The target was YbeY, an endoribonuclease from Alphaproteobacteria, represented by a sequence that may cover only one domain of the protein. The site considered here spanned several β-strands and their neighbouring helices and loops, and presented a mixture of hydrophobic, polar and charged side chains.

Target sequence: MSPKRIDLEYIDTELPAYEIDILIEDENWPCLDVLEPLAARVVKASILNIQVRPFAELSIAFFNDAKVQVLNRTYRAKDKPTNVLSFAIDNAGTTDNAGGFSPLLGDIVLAYETVFREAHEKQIKFEDHIAHLLVHGFLHLQGYDHEEASDADAMEALEVLILADLGIADPYAKDELL

The starting design was a 66-residue minibinder: MSFKFINMLSDEDYKNLYEPFGPYFEHLFVRHYNKFIKEGLSEEEAEARADEVVLEHIEKFMHAKQ

Predicted complex (target, then binder):
Amino acid sequence: MSPKRIDLEYIDTELPAYEIDILIEDENWPCLDVLEPLAARVVKASILNIQVRPFAELSIAFFNDAKVQVLNRTYRAKDKPTNVLSFAIDNAGTTDNAGGFSPLLGDIVLAYETVFREAHEKQIKFEDHIAHLLVHGFLHLQGYDHEEASDADAMEALEVLILADLGIADPYAKDELL
Amino acid sequence: MSFKFINMLSDEDYKNLYEPFGPYFEHLFVRHYNKFIKEGLSEEEAEARADEVVLEHIEKFMHAKQ
């Protein structure tokens, strides 16, 4: 018997098998016991709503503003932190598994202070905001993009659909009384 | 164990990636090394494969998306 058997969704062998590696490098983040199930639910909901390869691996790093700022400056020429960055590996679209191991999709990194502040400003649960940013990063690892307006609309629609399956309200909705 | 991926880095990548993110890349190495051992690779084979995995992550940090 698995020592952590509280969610039967992880036993369904008909689903794509994704491995998630998590590293937490800022003490202000929730602990692994909170973040790991959250990430697993995000990835499961995402793969149920899009076409994905049957096996893959990704890494998630819970960093802070300072570490993300270094990456953003060095690789995107923007000397400021941001909430999430995704680093897709070139072979993310291939089904070739010649080595017998799961392909690496890449990395998602989050910046604690920016994510915490944004959740506060939007008046949403911190964990719901984390989930949204993880969905966003996962879609980038799968090759989705928002450089063009039509691509952004399509990507946002997928995010909303996936988050609805997680019980999370539409993050793009306007706060209007109509 | 041996982090041979460090010797493969340019001076710029060492300064910009390994110095600030060494613990992350070392974590990735150890995780993949242990996975390869569990899957039946020899220690030498697991080390070589883990180095390759870490180098792929380092190379891809250059193509970040928000």
């Amino acid at each position: 018997m698995s020592p952590k058997r509280i969610d039967l969704e992880y036993i369904d062998t008909e689903l794509p098998a994704y491995e998630i590696d998590i590293l937490i490098e800022d003490e202000n983040w929730p602990c692994l016991d909170v973040l790991e199930p959250l990430a697993a639910r995000v990835v499961k909901a995402s793969i149920l709503n899009i076409q994905v390869r049957p096996f893959a691996e990704l890494s998630i790093a819970f960093f802070n503003d300072a570490k993300v700022q270094v990456l953003n400056r060095t690789y995107r020429a923007k000397d400021k932190p941001t909430n999430v960055l995704s680093f897709a590996i070139d072979n993310a679209g291939t089904t070739d598994n010649a080595g017998g191991f799961s392909p690496l999709l890449g990395d998602i990194v989050l910046a604690y202070e920016t994510v915490f502040r944004e959740a506060h400003e939007k008046q949403i649960k911190f964990e719901d905001h984390i989930a949204h940013l993880l969905v966003h990063g996962f879609l980038h690892l799968q090759g989705y993009d928002h450089e063009e307006a039509s691509d952004a609309d399509a990507m946002e629609a997928l995010e909303v659909l996936i988050l609805a399956d997680l019980g999370i309200a539409d993050p793009y909705a306007k706060d209007e009384l109509l | 164990m041996s982090f041979k991926f460090i010797n493969m880095l340019s001076d710029e990548d060492y300064k910009n990636l390994y110095e600030p993110f060494g613990p992350y890349f070392e974590h990735l190495f150890v995780r993949h090394y242990n996975k390869f051992i569990k899957e039946g690779l020899s220690e030498e084979e697991a080390e070589a494969r883990a180095d390759e995995v870490v180098l792929e992550h380092i190379e891809k940090f250059m193509h970040a998306k928000q």

Each trial altered the running best, initially this design, and was ranked against it. All structures and outcomes were computed, and none was measured in the laboratory.

## Trial 1: Leu17Gly

Leu17, in the binder's second helix, was replaced by glycine. The starting design could not be placed reliably on the target, so none of its residues had assignable contacts. The predicted verdict on Leu17Gly was reduced binding, and the change was dropped. The variant's placement was also uncertain, although glycine's flexibility may have destabilised the helix.

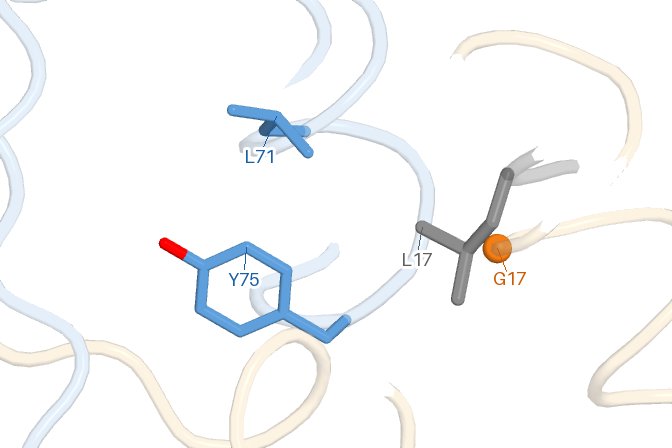
Leu17Gly, with the old side chain in gray, the new residue in orange, and target Leu71 and Tyr75 in blue. Throughout, dashed lines are the polar contacts of just the one model drawn; the text goes by what most predictions agree on, which may be fewer bonds.

## Trial 2: His27Tyr

His27, in the binder's third helix, became the larger aromatic tyrosine. Our model estimated that His27Tyr diminished binding, and histidine was retained. Neither design adopted a dependable pose, so contacts could not explain the loss.

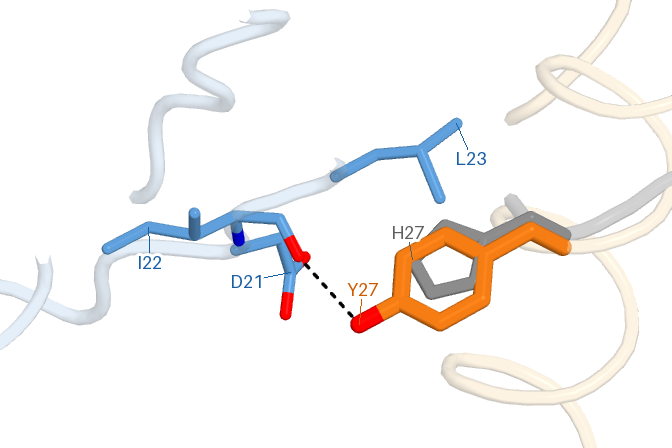
His27Tyr, shown with target Asp21, Ile22 and Leu23.

## Trial 3: His57Tyr and Gln66Glu

His57Tyr enlarged a ring in the binder's fourth helix, while Gln66Glu added a negative charge at the end of its C-terminal loop. Predicted binding after these changes was weaker, and neither was kept. The interface remained undefined, and the loss could not be assigned to either change.

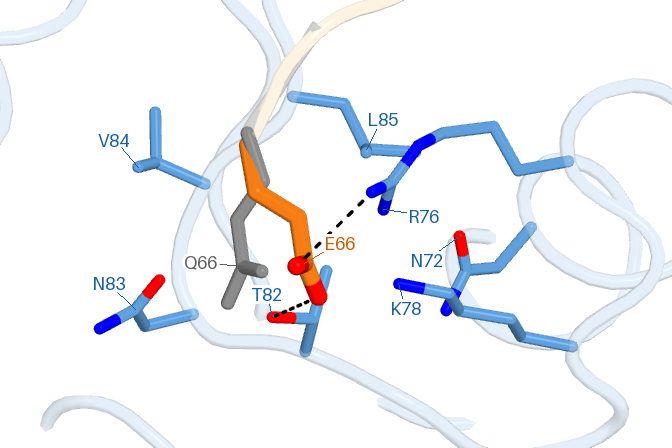
Gln66Glu, with target residues including Arg76, Lys78 and Thr82.

## Trial 4: Gln66Asn

The binder's terminal glutamine was shortened by one methylene group, preserving its amide. With Gln66Asn, the binder was expected to bind the target much as before, and the running best stood. This conservative substitution left the pose unresolved.

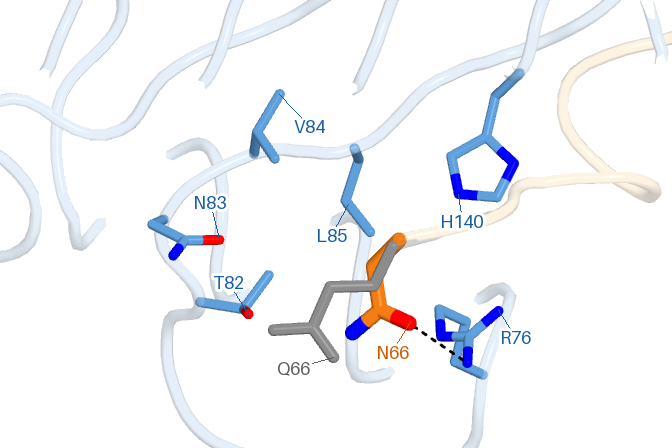
Gln66Asn, with target residues including Arg76, Thr82 and His140.

## Trial 5: Gln66Ile

The same glutamine was exchanged for the branched, nonpolar isoleucine. The computed verdict on Gln66Ile was essentially unchanged binding, and it was not adopted. No reliable pose emerged, and the terminal amide apparently mattered little in this background.

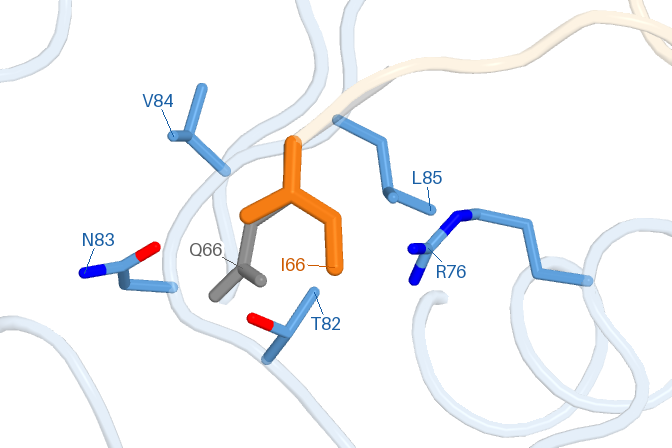
Gln66Ile, with target Arg76 and Thr82 through Leu85.

## Trial 6: Phe61Asp

Phe61, in the binder's fourth helix, gave up its aromatic ring for a short acidic side chain. Our model estimated that Phe61Asp weakened binding, so phenylalanine stayed. There were no trustworthy contacts to interpret, but lost hydrophobic surface and aspartate's low helix propensity were both plausible causes.

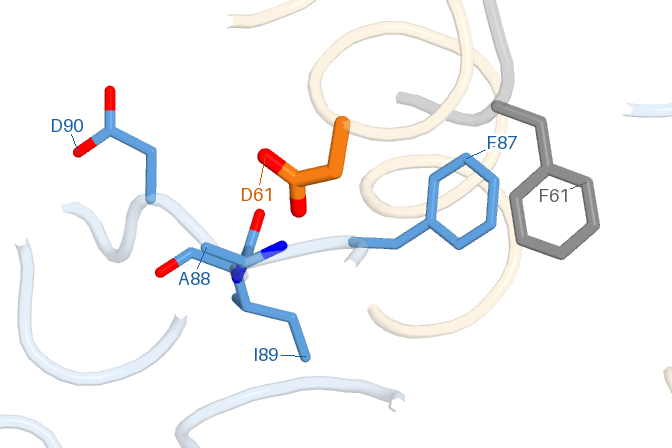
Phe61Asp, with the old binder laid onto the new pose and target Phe87, Ala88, Ile89 and Asp90 drawn.

## Trial 7: Glu39Val and Arg49Glu

Glu39Val removed a charge from the binder's third helix, and Arg49Glu reversed one in the fourth. Modelled binding after the pair was about the same, and the starting design remained the running best. The variant could nevertheless be placed: binder Val39 rested against target Phe101, while binder Glu49 found no consistent partner. This nonpolar contact brought no evident net benefit, though opposing effects could have cancelled.

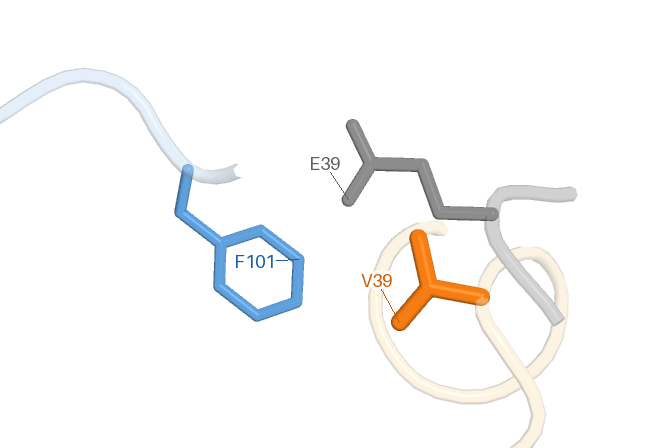
Glu39Val, shown with target Phe101.

## Trial 8: Ala64Pro

Ala64, in the binder's C-terminal loop, was replaced by proline. With Ala64Pro, the binder was predicted to bind the target far more avidly, and the variant became the running best.

The complex now had a defined pose, with binder Pro64 nestled against target Tyr75, Arg76, Leu85 and Phe87. Proline's ring offers a compact nonpolar surface suited to aromatic and aliphatic neighbours, and it also restricts backbone rotation. The gain probably reflected both properties, with the ring filling this patch while lowering the entropic cost of ordering the tail.

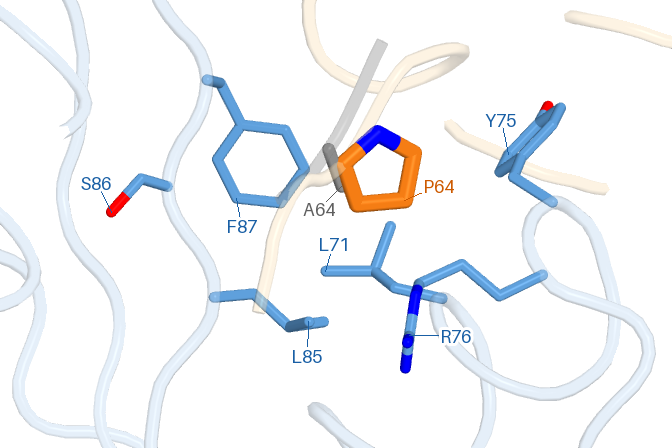
Ala64Pro, with target residues including Tyr75, Arg76, Leu85 and Phe87.

## Trial 9: Gln66Phe

Phenylalanine replaced binder Gln66, whose side chain lay against target Arg76 and Thr82 and hydrogen-bonded to both. Its backbone also bonded to target His136, His140 and His146. The predicted verdict on Gln66Phe was reduced binding, and the change was set aside.

The ring still touched Arg76 and Thr82 but formed neither hydrogen bond, and the backbone bond to His136 disappeared. These losses apparently outweighed a new hydrogen bond elsewhere, between binder His32 and target Glu57.

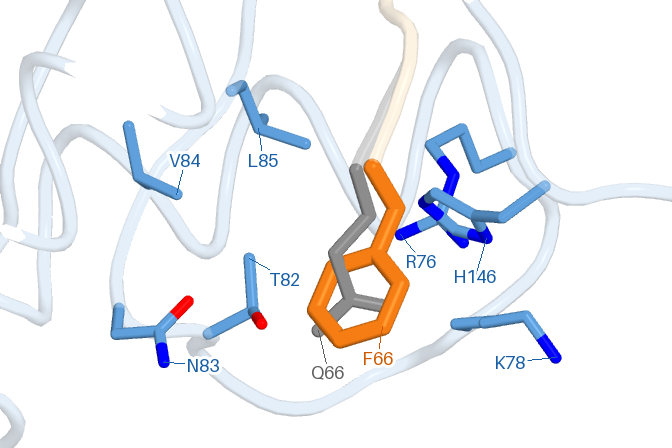
Gln66Phe, with target residues including Arg76, Thr82 and His146.

## Trial 10: Leu17Phe and Leu28Phe

Two binder leucines became phenylalanines. Leu17 had leaned on target Tyr75, whereas Leu28, in the third helix, only grazed target Asp21, Ser59 and Asp107. Our model estimated that the pair greatly diminished binding, and both changes were discarded. The binder could no longer be positioned with confidence. The bulkier rings may have crowded the interface or the binder's own core, but their separate effects were unknown.

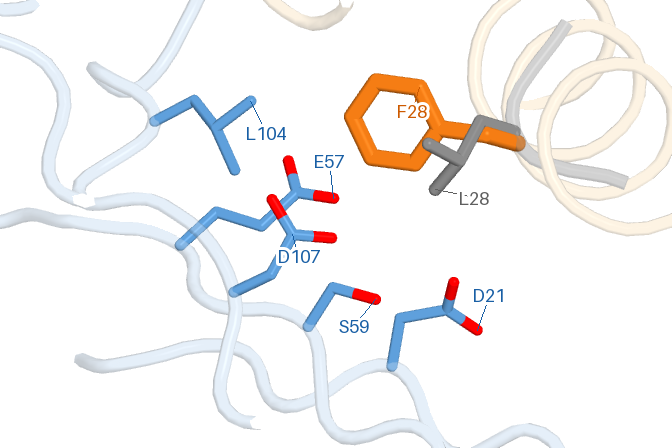
Leu28Phe, with target residues including Asp21, Ser59 and Asp107.

## Trial 11: Arg31Tyr and Gln66Asn

Arg31Tyr replaced a residue of the binder's third helix that formed salt bridges with target Glu19, Asp21 and Glu57. Gln66Asn shortened the side chain bonded to target Arg76 and Thr82. Predicted binding after both changes was about the same, and neither was carried forward.

Binder Tyr31 merely touched Asp21. Binder Asn66 lost the hydrogen bond to Arg76, kept that to Thr82 and gained one to the backbone of target Val84. Either the salt bridges contributed little, as is common near solvent, or the rearranged terminus compensated for them.

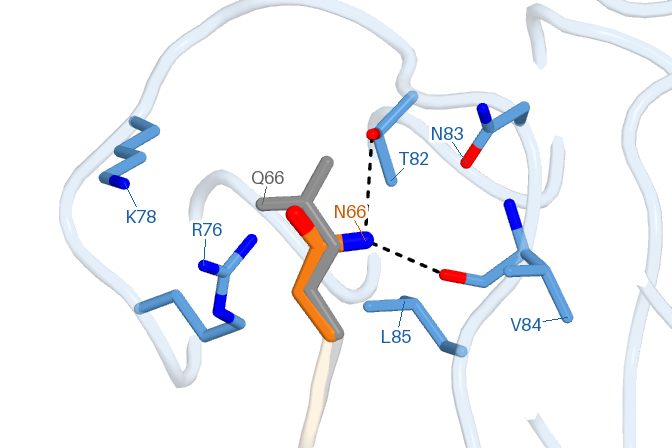
Gln66Asn, with target residues including Arg76, Thr82 and Val84.

## Trial 12: Phe61Tyr and Lys65Ile

Phe61Tyr added a hydroxyl to a binder ring seated against target Leu71, Phe87 and Asp107. Lys65Ile altered a tail residue that touched target His140 and made a backbone-to-backbone hydrogen bond with target Ser86. With these changes, the binder was expected to bind far less avidly, and the running best was retained.

No dependable pose remained. The hydroxyl may have been hard to bury, or β-branched isoleucine may have disturbed the tail's fit; the trial could not distinguish these possibilities.

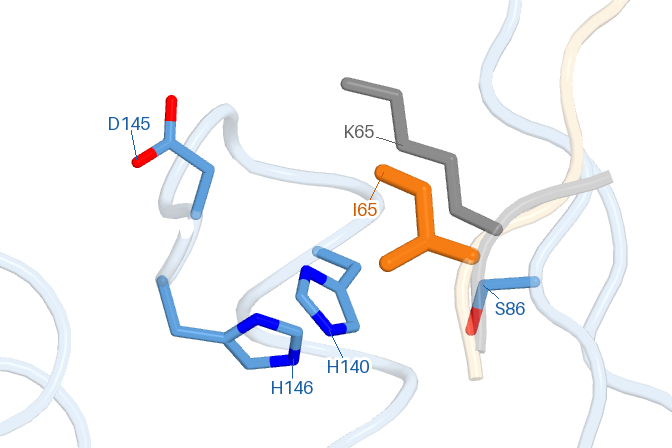
Lys65Ile, with target Ser86, His140, Asp145 and His146.

## Trial 13: Lys60Ala and Gln66Asn

Lys60Ala trimmed a residue of the binder's fourth helix that lay across target Phe87, Ala88 and Ile89. Gln66Asn again shortened the side chain beside target Arg76 and Thr82. The computed verdict on the pair was improved binding, and both joined Ala64Pro in the running best.

Binder Ala60 kept contact with Phe87 and Ile89. Binder Asn66 touched Arg76 and hydrogen-bonded to Thr82 and the target's Val84 backbone, while its own backbone retained only the bond to target His136. Elsewhere, binder Lys65 gained a salt bridge with target Glu147, and binder Tyr24 lost a backbone hydrogen bond to target Glu25. A small, helix-favoring alanine plausibly suited the hydrophobic patch better than lysine. Earlier variants containing Gln66Asn had been neutral, which hinted at a role for Lys60Ala, but that change was never tested alone.

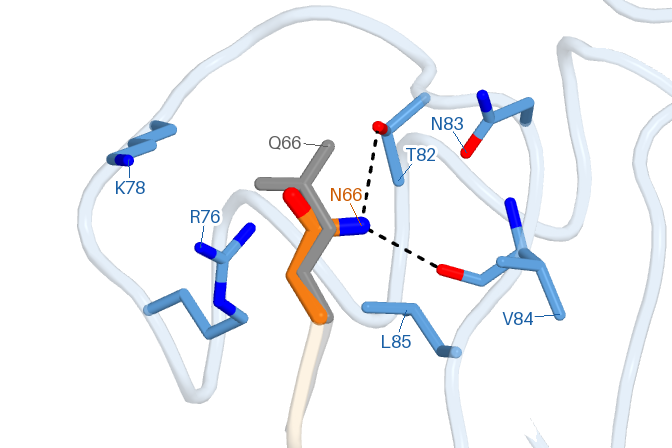
Gln66Asn, with target Arg76, Lys78 and Thr82 through Leu85.

## Trial 14: His32Lys and Phe61Tyr

His32, in the binder's third helix and hydrogen-bonded to target Glu57, became lysine. Binder Phe61, still against target Leu71, Phe87 and Asp107, became tyrosine. Our model estimated that the combination sharply diminished binding, and it was not kept.

Lys32 formed a salt bridge with Glu57, and Tyr61 added contact with target Tyr75 and a hydrogen bond to Asp107. Binder Tyr24 also gained a bond to target Ser59. However, binder Pro20, His27 and Pro64 lost their packing against target Val70, Asp21 and Leu85, respectively, suggesting that the new polar contacts came at the expense of overall fit. Both variants containing Phe61Tyr fared much worse, which cast suspicion on the hydroxyl without isolating it.

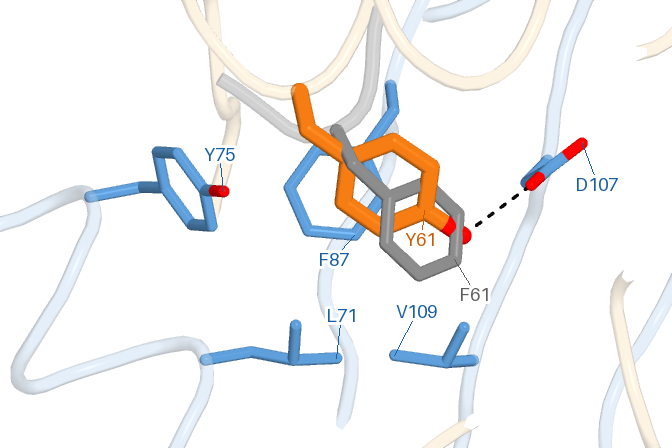
Phe61Tyr, with target Leu71, Tyr75, Phe87, Asp107 and Val109.

## Trial 15: His57Phe

Phenylalanine replaced binder His57, which contacted target Ile89, Gly106 and Asp107 and hydrogen-bonded to the last of these. Predicted binding after His57Phe was weaker, and histidine stayed.

The new ring additionally reached target Ser59 and Leu104, and binder Tyr24, His32 and Leu41 gained contacts elsewhere, but the hydrogen bond from position 57 to Asp107 was lost. Covering a carboxylate without offering it a partner probably cost more than the extra packing returned.

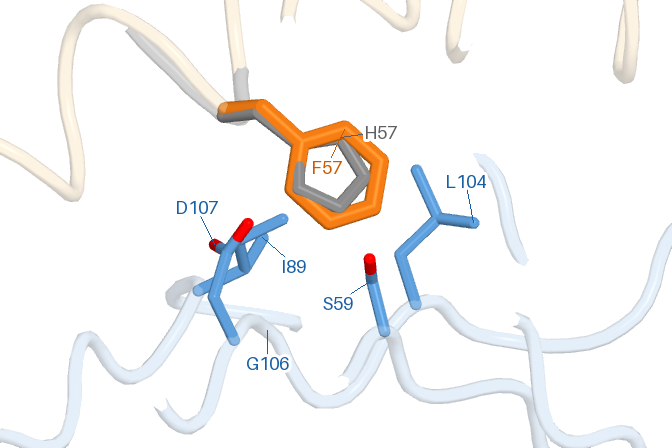
His57Phe, with target Ser59, Ile89, Leu104, Gly106 and Asp107.

## The overall best and the target's preferences

The overall best came from trial 13 and carried Lys60Ala, Ala64Pro and Gln66Asn. It ranked far above the starting design and had a confidently predicted interface.

Final sequence: MSFKFINMLSDEDYKNLYEPFGPYFEHLFVRHYNKFIKEGLSEEEAEARADEVVLEHIEAFMHPKN

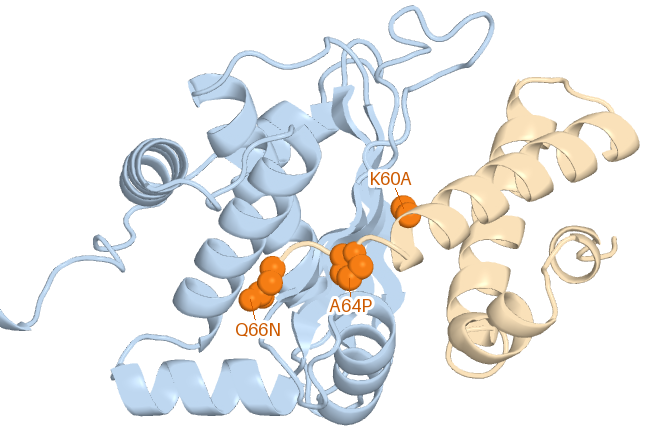
The final complex, with the target pale blue, the binder pale orange, and side chains differing from the start as orange spheres.

The predictions favored, above all, proline at binder position 64, against the target patch around Tyr75 and Phe87. Beyond it, they favored a hydrogen-bonding amide over an aromatic ring at position 66, in a tail whose Lys65 engaged target Ser86 and Glu147. In the fourth helix, the preferred combination was a small residue at 60, phenylalanine at 61, and a polar ring at 57 able to bond to target Asp107.

The modelled interface also rested on binder Leu17 against target Tyr75, and binder His27 bonded to target Asp21. Binder Pro20, Phe21 and Tyr24, which were never varied, covered hydrophobic target surface including Phe63 and Val70. Binder Arg31 and Lys35 faced the target's acidic Glu19 and Glu57, although the arginine appeared replaceable in one paired trial.

The predictions disfavored glycine at binder position 17, tyrosine at 27, phenylalanine at 57 and aspartate at 61. Less certainly, because the changes came in pairs, they also argued against added bulk at 17 and 28 and a hydroxyl at 61. Overall, they favored close fit and satisfied polar groups over additional contacts alone.